# Side-chain changes in a minibinder against lactoylglutathione lyase

The target is lactoylglutathione lyase from Enterobacterales, also known as glyoxalase I, an enzyme of methylglyoxal detoxification. The site considered here spans a helix, nearby loops and strands, mostly in the C-terminal part of the sequence.

Target sequence: MNIAHVALWTRHIEAQRTFWRDFFSATSNEKYVSKNRAGFESYFISLAHGPTIELMTLPELANAPANPEFVGWAHIAIAVGNVEQVDKMAQKAHQQGRLASPARWTGDGFYEAVITDPDGNRIELVAE

Starting binder, 82 residues: RDITTVPLTAAEFDAIAAEARAAGLKVIDLGPFDVPVEDGITLLGALLIYRADDDPDTSSPLARIALYRDADGREFAEIELR

Co-folded model of the target and the binder:
């Protein structure tokens, strides 16, 4: 079994698409506009490997919880290359004001940084 | 890679950044942070230090310095040298 995709709700679907394309060099399909659910739109975002990322929007979405530590899906982690690639991408995120935690060695032996997407979702950038 | 842990106050951490800049090094201050990591330890700050002629977009830093506070309130740094 494999994960086919992970999905997120966003009020900023074009900003999300642009972020994935510009920050991760991702590709996207054509926008899907639902005929069955008014105002539903989606994109599927592809990286070189792994599951696709589904971006979804509706006209009336509830806000995310204010406390980022809530019961549910916490983050995704993306293996981005070696330690130098993690540093480079963390620096780019810092310049864009989206670095949540600097690159460091974790207690369990990974080298990672934490960034935020346009909606404040956490993404871990991990060295392979 | 050599990672060392040393006692270091926040004031000494800031002084390192200032002294490195005065010596002509490139310093990027990534902080401040207030991030719980583990065992009651909080990440407070991070610095990247480069040679004056390095391009941060294409080079690894000479040093990474991370400032922490432990569960007892003691401040310390992890220093990684390239």
């Amino acid at each position: 079994m494999n994960i086919a995709h992970v999905a997120l709700w966003t009020r900023h679907i074009e900003a999300q698409r642009t972020f994935w394309r510009d920050f991760f060099s991702a590709t996207s399909n054509e926008k899907y506009v639902s005929k069955n659910r008014a105002g539903f739109e989606s994109y599927f975002i592809s990286l070189a490997h792994g599951p696709t990322i589904e971006l979804m929007t509706l006209p009336e979405l509830a806000n995310a919880p204010a406390n980022p530590e809530f019961v549910g899906w916490a983050h995704i982690a993306i293996a981005v290359g070696n330690v130098e690639q993690v540093d480079k991408m963390a620096q780019k995120a810092h310049q864009q004001g989206r670095l949540a935690s600097p690159a460091r060695w974790t207690g369990d032996g990974f080298y990672e940084a934490v960034i935020t997407d346009p909606d404040g979702n956490r993404i871990e950038l991990v060295a392979e | 890679r050599d990672i060392t842990t040393v006692p270091l106050t926040a004031a000494e951490f800031d002084a390192i950044a200032a002294e490195a800049r005065a010596a002509g090094l490139k310093v990027i201050d990534l902080g401040p942070f207030d991030v719980p990591v583990e065992d009651g330890i909080t990440l407070l700050g991070a610095l990247l230090i480069y040679r004056a002629d390095d391009d941060p977009d294409t080079s690894s830093p000479l040093a990474r310095i991370a400032l922490y506070r432990d569960a007892d309130g003691r401040e310390f740094a992890e220093i990684e040298l390239r």

All structures and binding outcomes here are computed, not measured. Each trial mutates the binder and is compared with the incumbent, the best design up to that point.

## 1. I3A+F33S

I3A+F33S is predicted to bind far better than the start and becomes the incumbent. The starting design has no reliable pose, whereas this one docks. Binder loop residue S33 hydrogen bonds to and rests against target S101, while A3 only grazes target W105. A small side chain at 33 may let the loop approach more closely than phenylalanine does, although neither mutation is isolated.

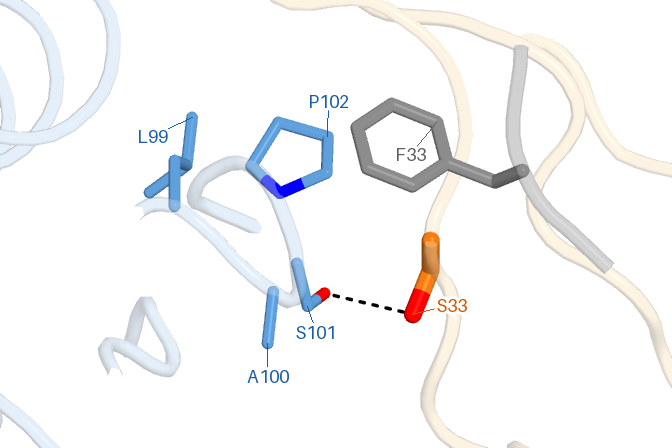
F33S beside target L99, A100, S101 and P102, with the old side chain gray, the new one orange and target residues blue. These views use one predicted model apiece and draw its polar contacts as dashes; the text follows the consensus of the predictions, so the two can differ.

## 2. P32L+E38K

P32L+E38K ranks far lower, and no dependable pose remains. In the incumbent's loop, P32 brushes target A100 and P102, and E38 hydrogen bonds to the backbone of target G107. Lysine cannot accept a hydrogen bond as glutamate does, and losing proline may loosen the loop. Either could be responsible.

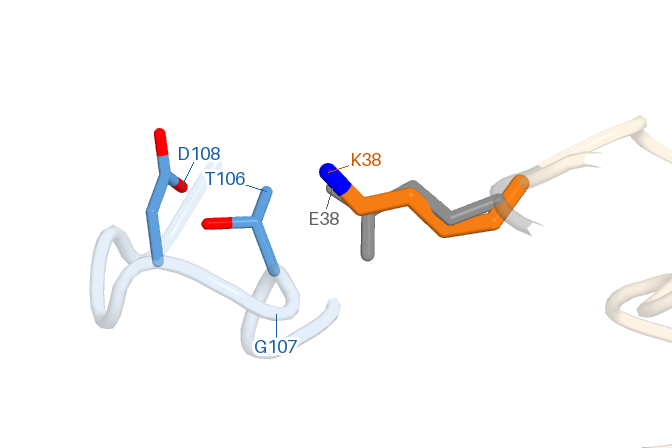
E38K near target T106, G107 and D108, with the variant laid onto the earlier pose.

## 3. R1I+P36N

R1I+P36N is expected to hurt binding greatly, again leaving the pose undefined. The binder's terminal R1 had lain against target W105, and loop residue P36 had skimmed target E69. Arginine suits an aromatic face and proline restrains a backbone, but such modest contacts do not readily explain so large a loss.

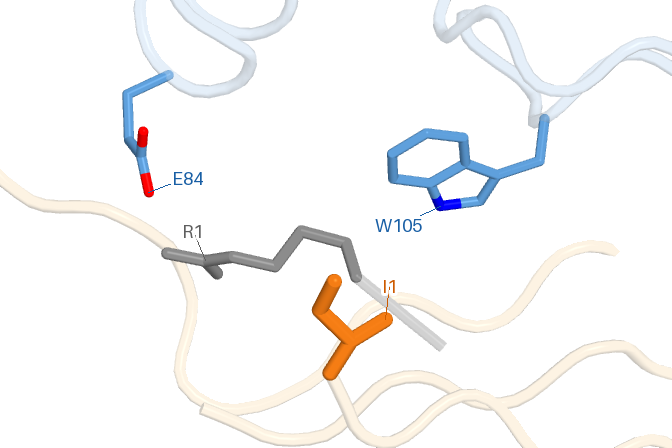
R1I near target E84 and W105, with the variant superimposed on the earlier pose.

## 4. A66W

With A66W, predicted affinity increases sharply, and the mutation joins I3A+F33S in the incumbent. Alanine at this position in the binder's fourth strand makes no lasting target contact. Tryptophan packs against target R104, W105 and Y111 and hydrogen bonds to the backbone of target A103. The indole appears to fill unused space, offering a broad face to aromatic and arginine side chains as well as an NH donor.

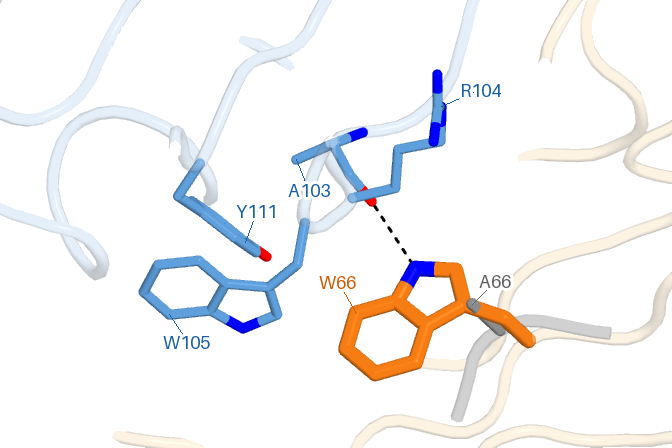
A66W among target A103, R104, W105 and Y111.

## 5. S60Y

S60Y is predicted to destabilize the complex severely. Binder loop residue S60 both touches and hydrogen bonds to E84 in the target helix, while tyrosine keeps only the packing. The ring may be too bulky for this spot, so the missing hydrogen bond need not be the cause.

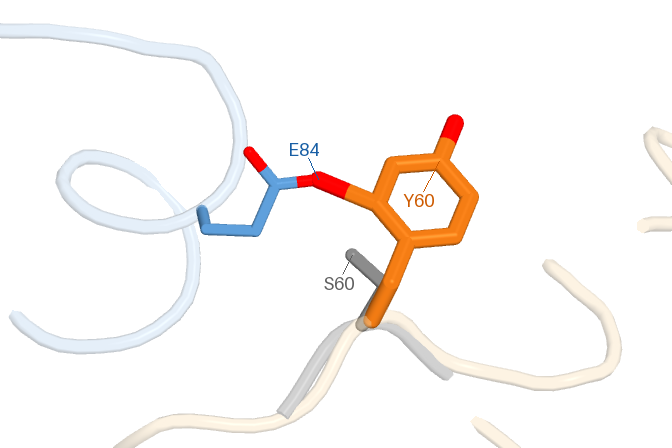
S60Y next to target E84.

## 6. R1E+E38M

R1E+E38M ranks lower than the incumbent. Binder R1 had packed against target W105, while E38 had formed a salt bridge with target R104 alongside its hydrogen bond to G107. Neither replacement holds a steady contact. Methionine lacks the charge to pair with arginine, and glutamate is a poorer partner for an indole face, so both losses may contribute.

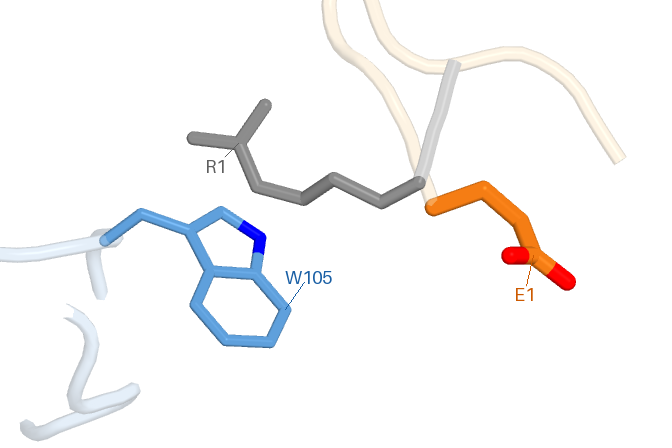
R1E near target W105.

## 7. V35A+E38F

Predicted affinity decreases steeply with V35A+E38F. Binder loop residue V35 nestles among target A100, S101, V114 and R122, a patch that alanine seems too short to fill. Phenylalanine at 38 loses the polar links to target R104 and G107. Binder D34 gains packing with target A100 and a salt bridge with R122, apparently too little to compensate.

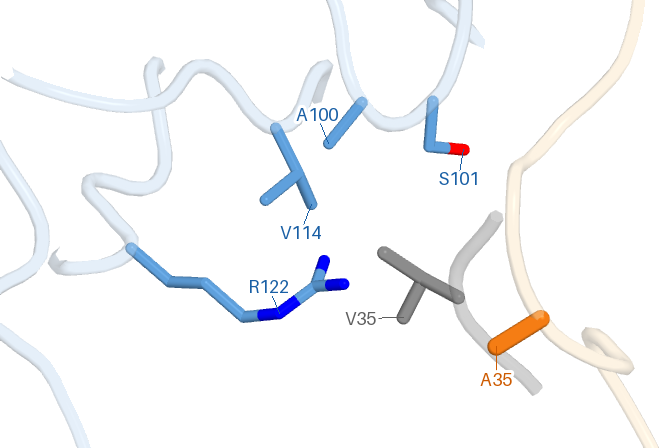
V35A with target A100, S101, V114 and R122.

## 8. S59D+S60A

S59D+S60A ranks about level with the incumbent, which is kept. Binder loop position 59 makes only glancing contact with target E84 as either residue. A60 still packs against E84 but cannot form the serine's hydrogen bond. That bond therefore looks dispensable, which points to bulk as the problem with S60Y.

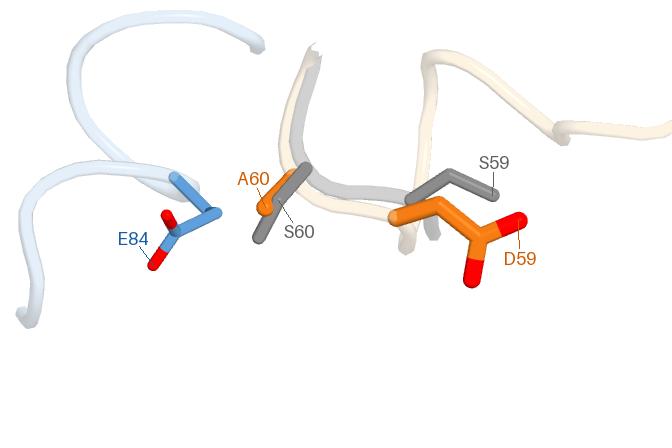
S59D and S60A beside target E84.

## 9. S33Q+D57E

S33Q+D57E is predicted to bind far worse. In a binder loop, the longer E57 forms a salt bridge and packs with target K88, which D57 scarcely reached. However, Q33 leaves target S101 for P102. Binder D34 loses its backbone hydrogen bond to target A100, V35 loses contact with that same residue, and L30 parts from target Q91. Glutamine may displace the loop, though the pair prevents a firm assignment.

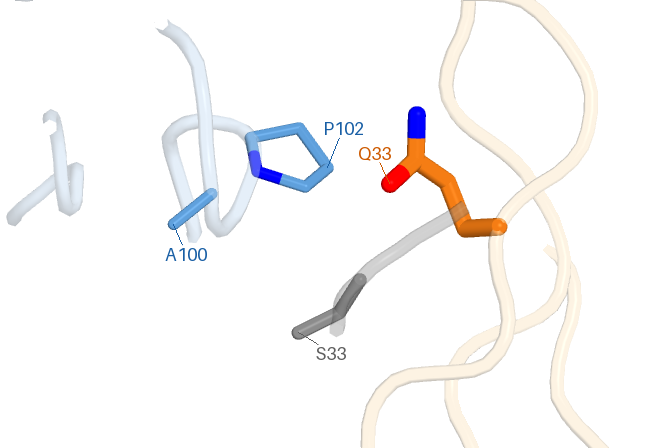
S33Q near target A100 and P102, with the old binder laid onto the new pose.

## 10. P36Y+V37I

P36Y+V37I is expected to hurt binding. Binder I37 packs against target R104 as valine did, but Y36 loses proline's light contact with target E69 and R122. Nearby, binder S33 shifts from target S101 to P102, D34 loses its backbone bond to target A100, and the G31 backbone gains a hydrogen bond to target H94. This rearrangement suggests that proline helps shape the loop.

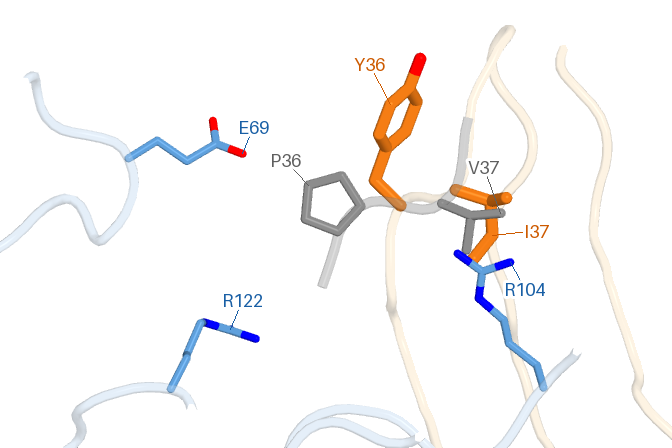
P36Y and V37I with target E69, R104 and R122.

## 11. I28L

I28L leaves predicted affinity essentially unchanged and is not carried forward. Both isomers, in the binder's second strand, rest against target Q91. Binder L30 loses its own contact with Q91 at no evident cost, so this edge seems tolerant of a small change in shape.

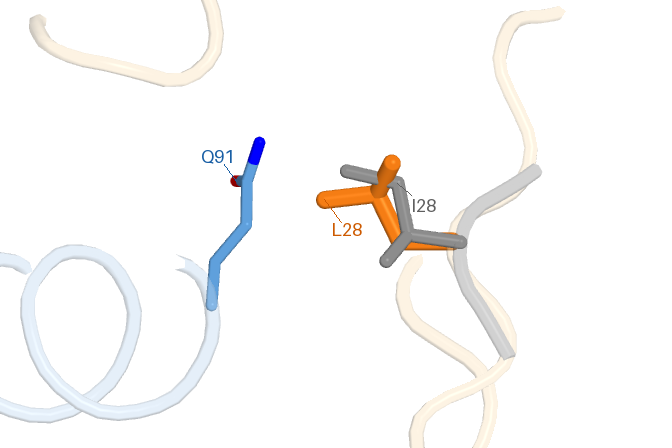
I28L against target Q91.

## 12. E38P+R64V

E38P+R64V ranks much lower and yields no trustworthy pose. R64, in the binder's fourth strand, had formed salt bridges with target E84 and D87 while packing against and hydrogen bonding to target Y111. Valine has neither the reach nor the charge for this. Proline also removes the carboxylate at 38 that engaged target R104 and G107, so the blame cannot be divided.

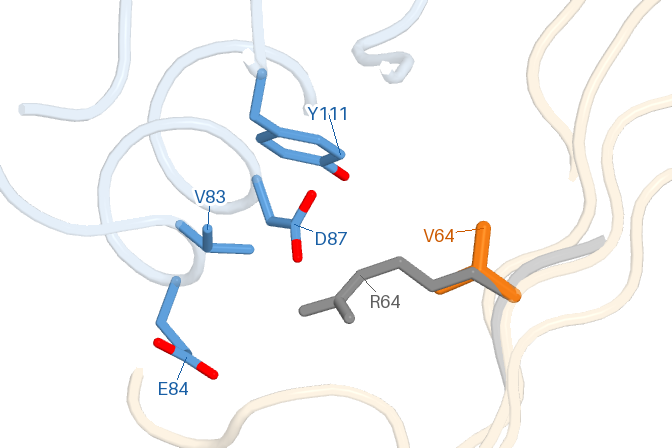
R64V near target V83, E84, D87 and Y111, with the variant laid onto the earlier pose.

## 13. S60R+W66E

S60R+W66E is predicted to destabilize the complex greatly, and no reliable pose is found. Glutamate removes the binder indole that lay against target R104, W105 and Y111 and bonded to the A103 backbone. Given trial 4, this is probably costly. Arginine at 60 could in principle pair with target E84, but it also puts bulk where serine sat.

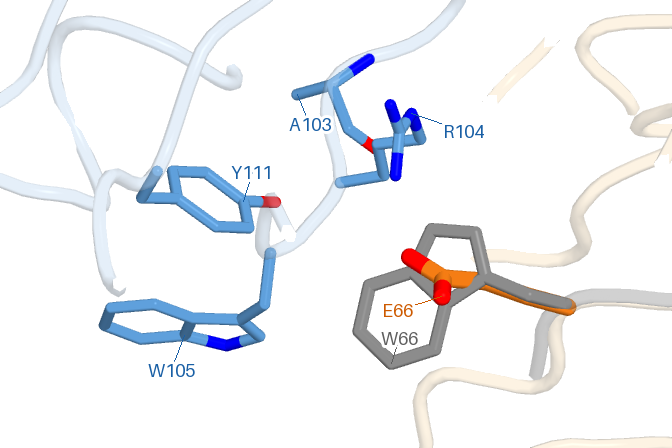
W66E near target A103, R104, W105 and Y111, with the variant overlaid on the earlier pose.

## 14. D34M+P36D

Predicted affinity decreases with D34M+P36D. Neither new loop residue keeps a steady contact, so the backbone bond from binder 34 to target A100 disappears, as do proline's faint contacts with target E69 and R122. Binder S33 moves from target S101 to P102, and V35 lifts off target A100. As in trial 10, an altered loop shape is a plausible cause.

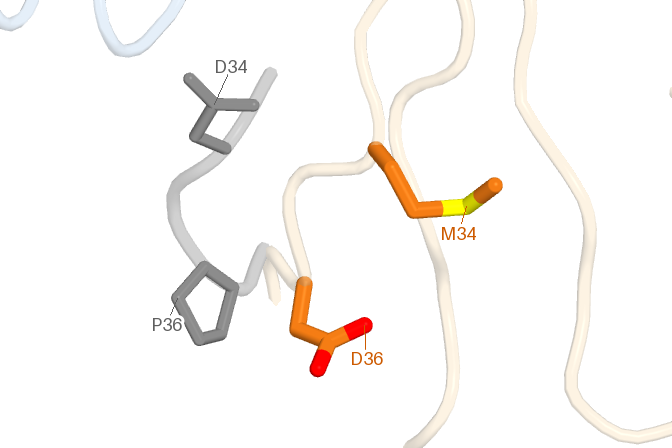
D34M and P36D, with the old binder laid onto the new pose and no target residue close enough to draw.

## 15. E38L+E80W

E38L+E80W is predicted to bind much worse, with no settled pose. E80, in the binder's fifth strand, had hydrogen bonded to target W105, presumably accepting from its indole NH. Tryptophan cannot take that role and may crowd the area. Leucine at 38 likewise cannot supply the polar links to target R104 and G107, so either mutation could matter.

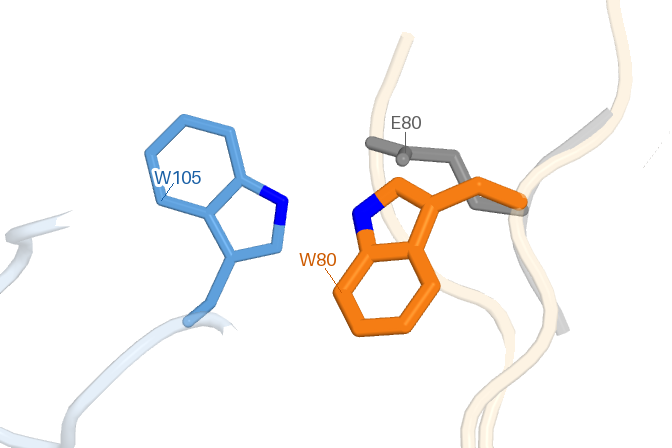
E80W near target W105, with the variant placed on the earlier pose.

## 16. D29N+L48I

D29N+L48I is expected neither to help nor to hurt appreciably, and the incumbent stays. Position 29, in the binder's second strand, only grazes target H94, with or without its charge. In the third strand, I48 retains leucine's packing against target D87 but not Q91. These conservative changes along the target helix appear to be tolerated.

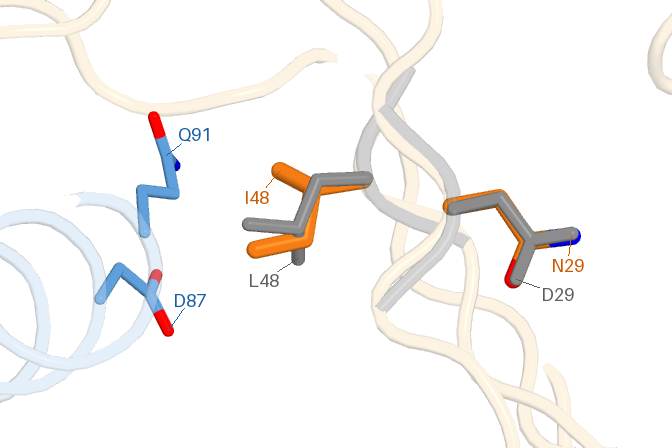
D29N and L48I, with target D87 and Q91.

## 17. L30D+D57A

L30D+D57A ranks far below the incumbent. Binder loop residue L30 lies across target Q91, H94, L99 and P102, whereas aspartate reaches only L99 and P102. Binder S33 and D34 lose their bonds to target S101 and A100, while E38 gains packing with target G107. Position 57 hardly touches target K88 before or after, so placing a charge against nonpolar side chains at 30 is the likelier cause.

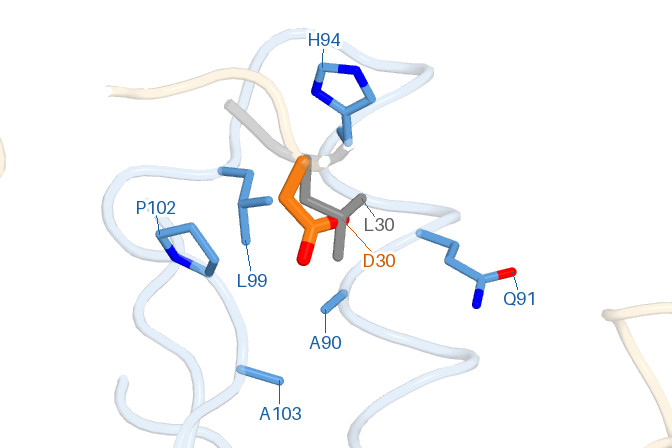
L30D among target A90, Q91, H94, L99, P102 and A103.

## 18. S33T

S33T is predicted to bind about as well as the incumbent and is not adopted. Threonine packs against target P102 instead of bonding to S101. Binder D34 loses its backbone bond to target A100, and V35 loses packing with target A100 and V114. These contacts thus seem replaceable, and their loss alone is unlikely to explain the earlier declines. Small size may matter more at 33 than any particular bond.

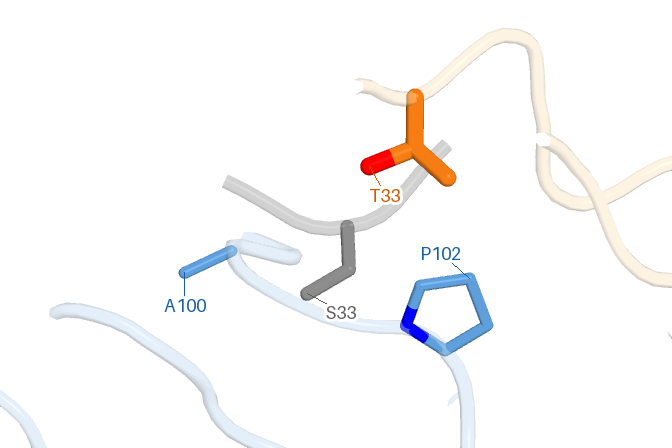
S33T near target A100 and P102, with the old binder laid onto the new pose.

## What the predictions favor

The best design is the incumbent from trial 4, carrying I3A+F33S+A66W. It ranks far above the start and has a confidently predicted interface.

Final binder: RDATTVPLTAAEFDAIAAEARAAGLKVIDLGPSDVPVEDGITLLGALLIYRADDDPDTSSPLARIWLYRDADGREFAEIELR

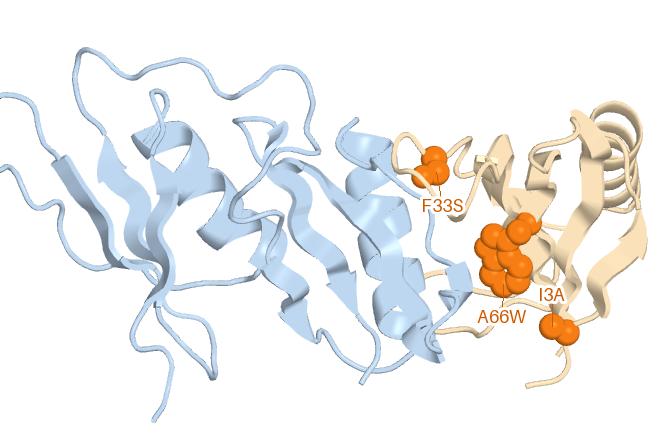
The final complex, with the target pale blue, the binder pale orange and side chains that differ from the start as orange spheres.

The clearest preference is for tryptophan at binder position 66, against target R104, W105 and Y111. Around it, the model pairs binder R64 with target E84, D87 and Y111, binder E38 with target R104 and G107, and binder E80 and R1 with target W105. Every variant replacing one of these charged residues ranks lower, though always with a second mutation present.

Along the target's L99 to P102 loop, the predictions favor nonpolar binder residues such as L30 and V35, with a small serine or threonine at 33. Binder L43 and A46 also cover target P102, and Y50 hydrogen bonds to target Q91, but these are untested. Binder position 60 suits serine or alanine, while 28, 29, 48 and 59 tolerate modest substitutions.

The predictions argue against bulk at binder positions 33 and 60, a charge at 30, removal of the carboxylate at 38, and replacement of the loop prolines at 32 and 36. Apart from bulk at 60, these cautions rest on paired mutations and remain tentative.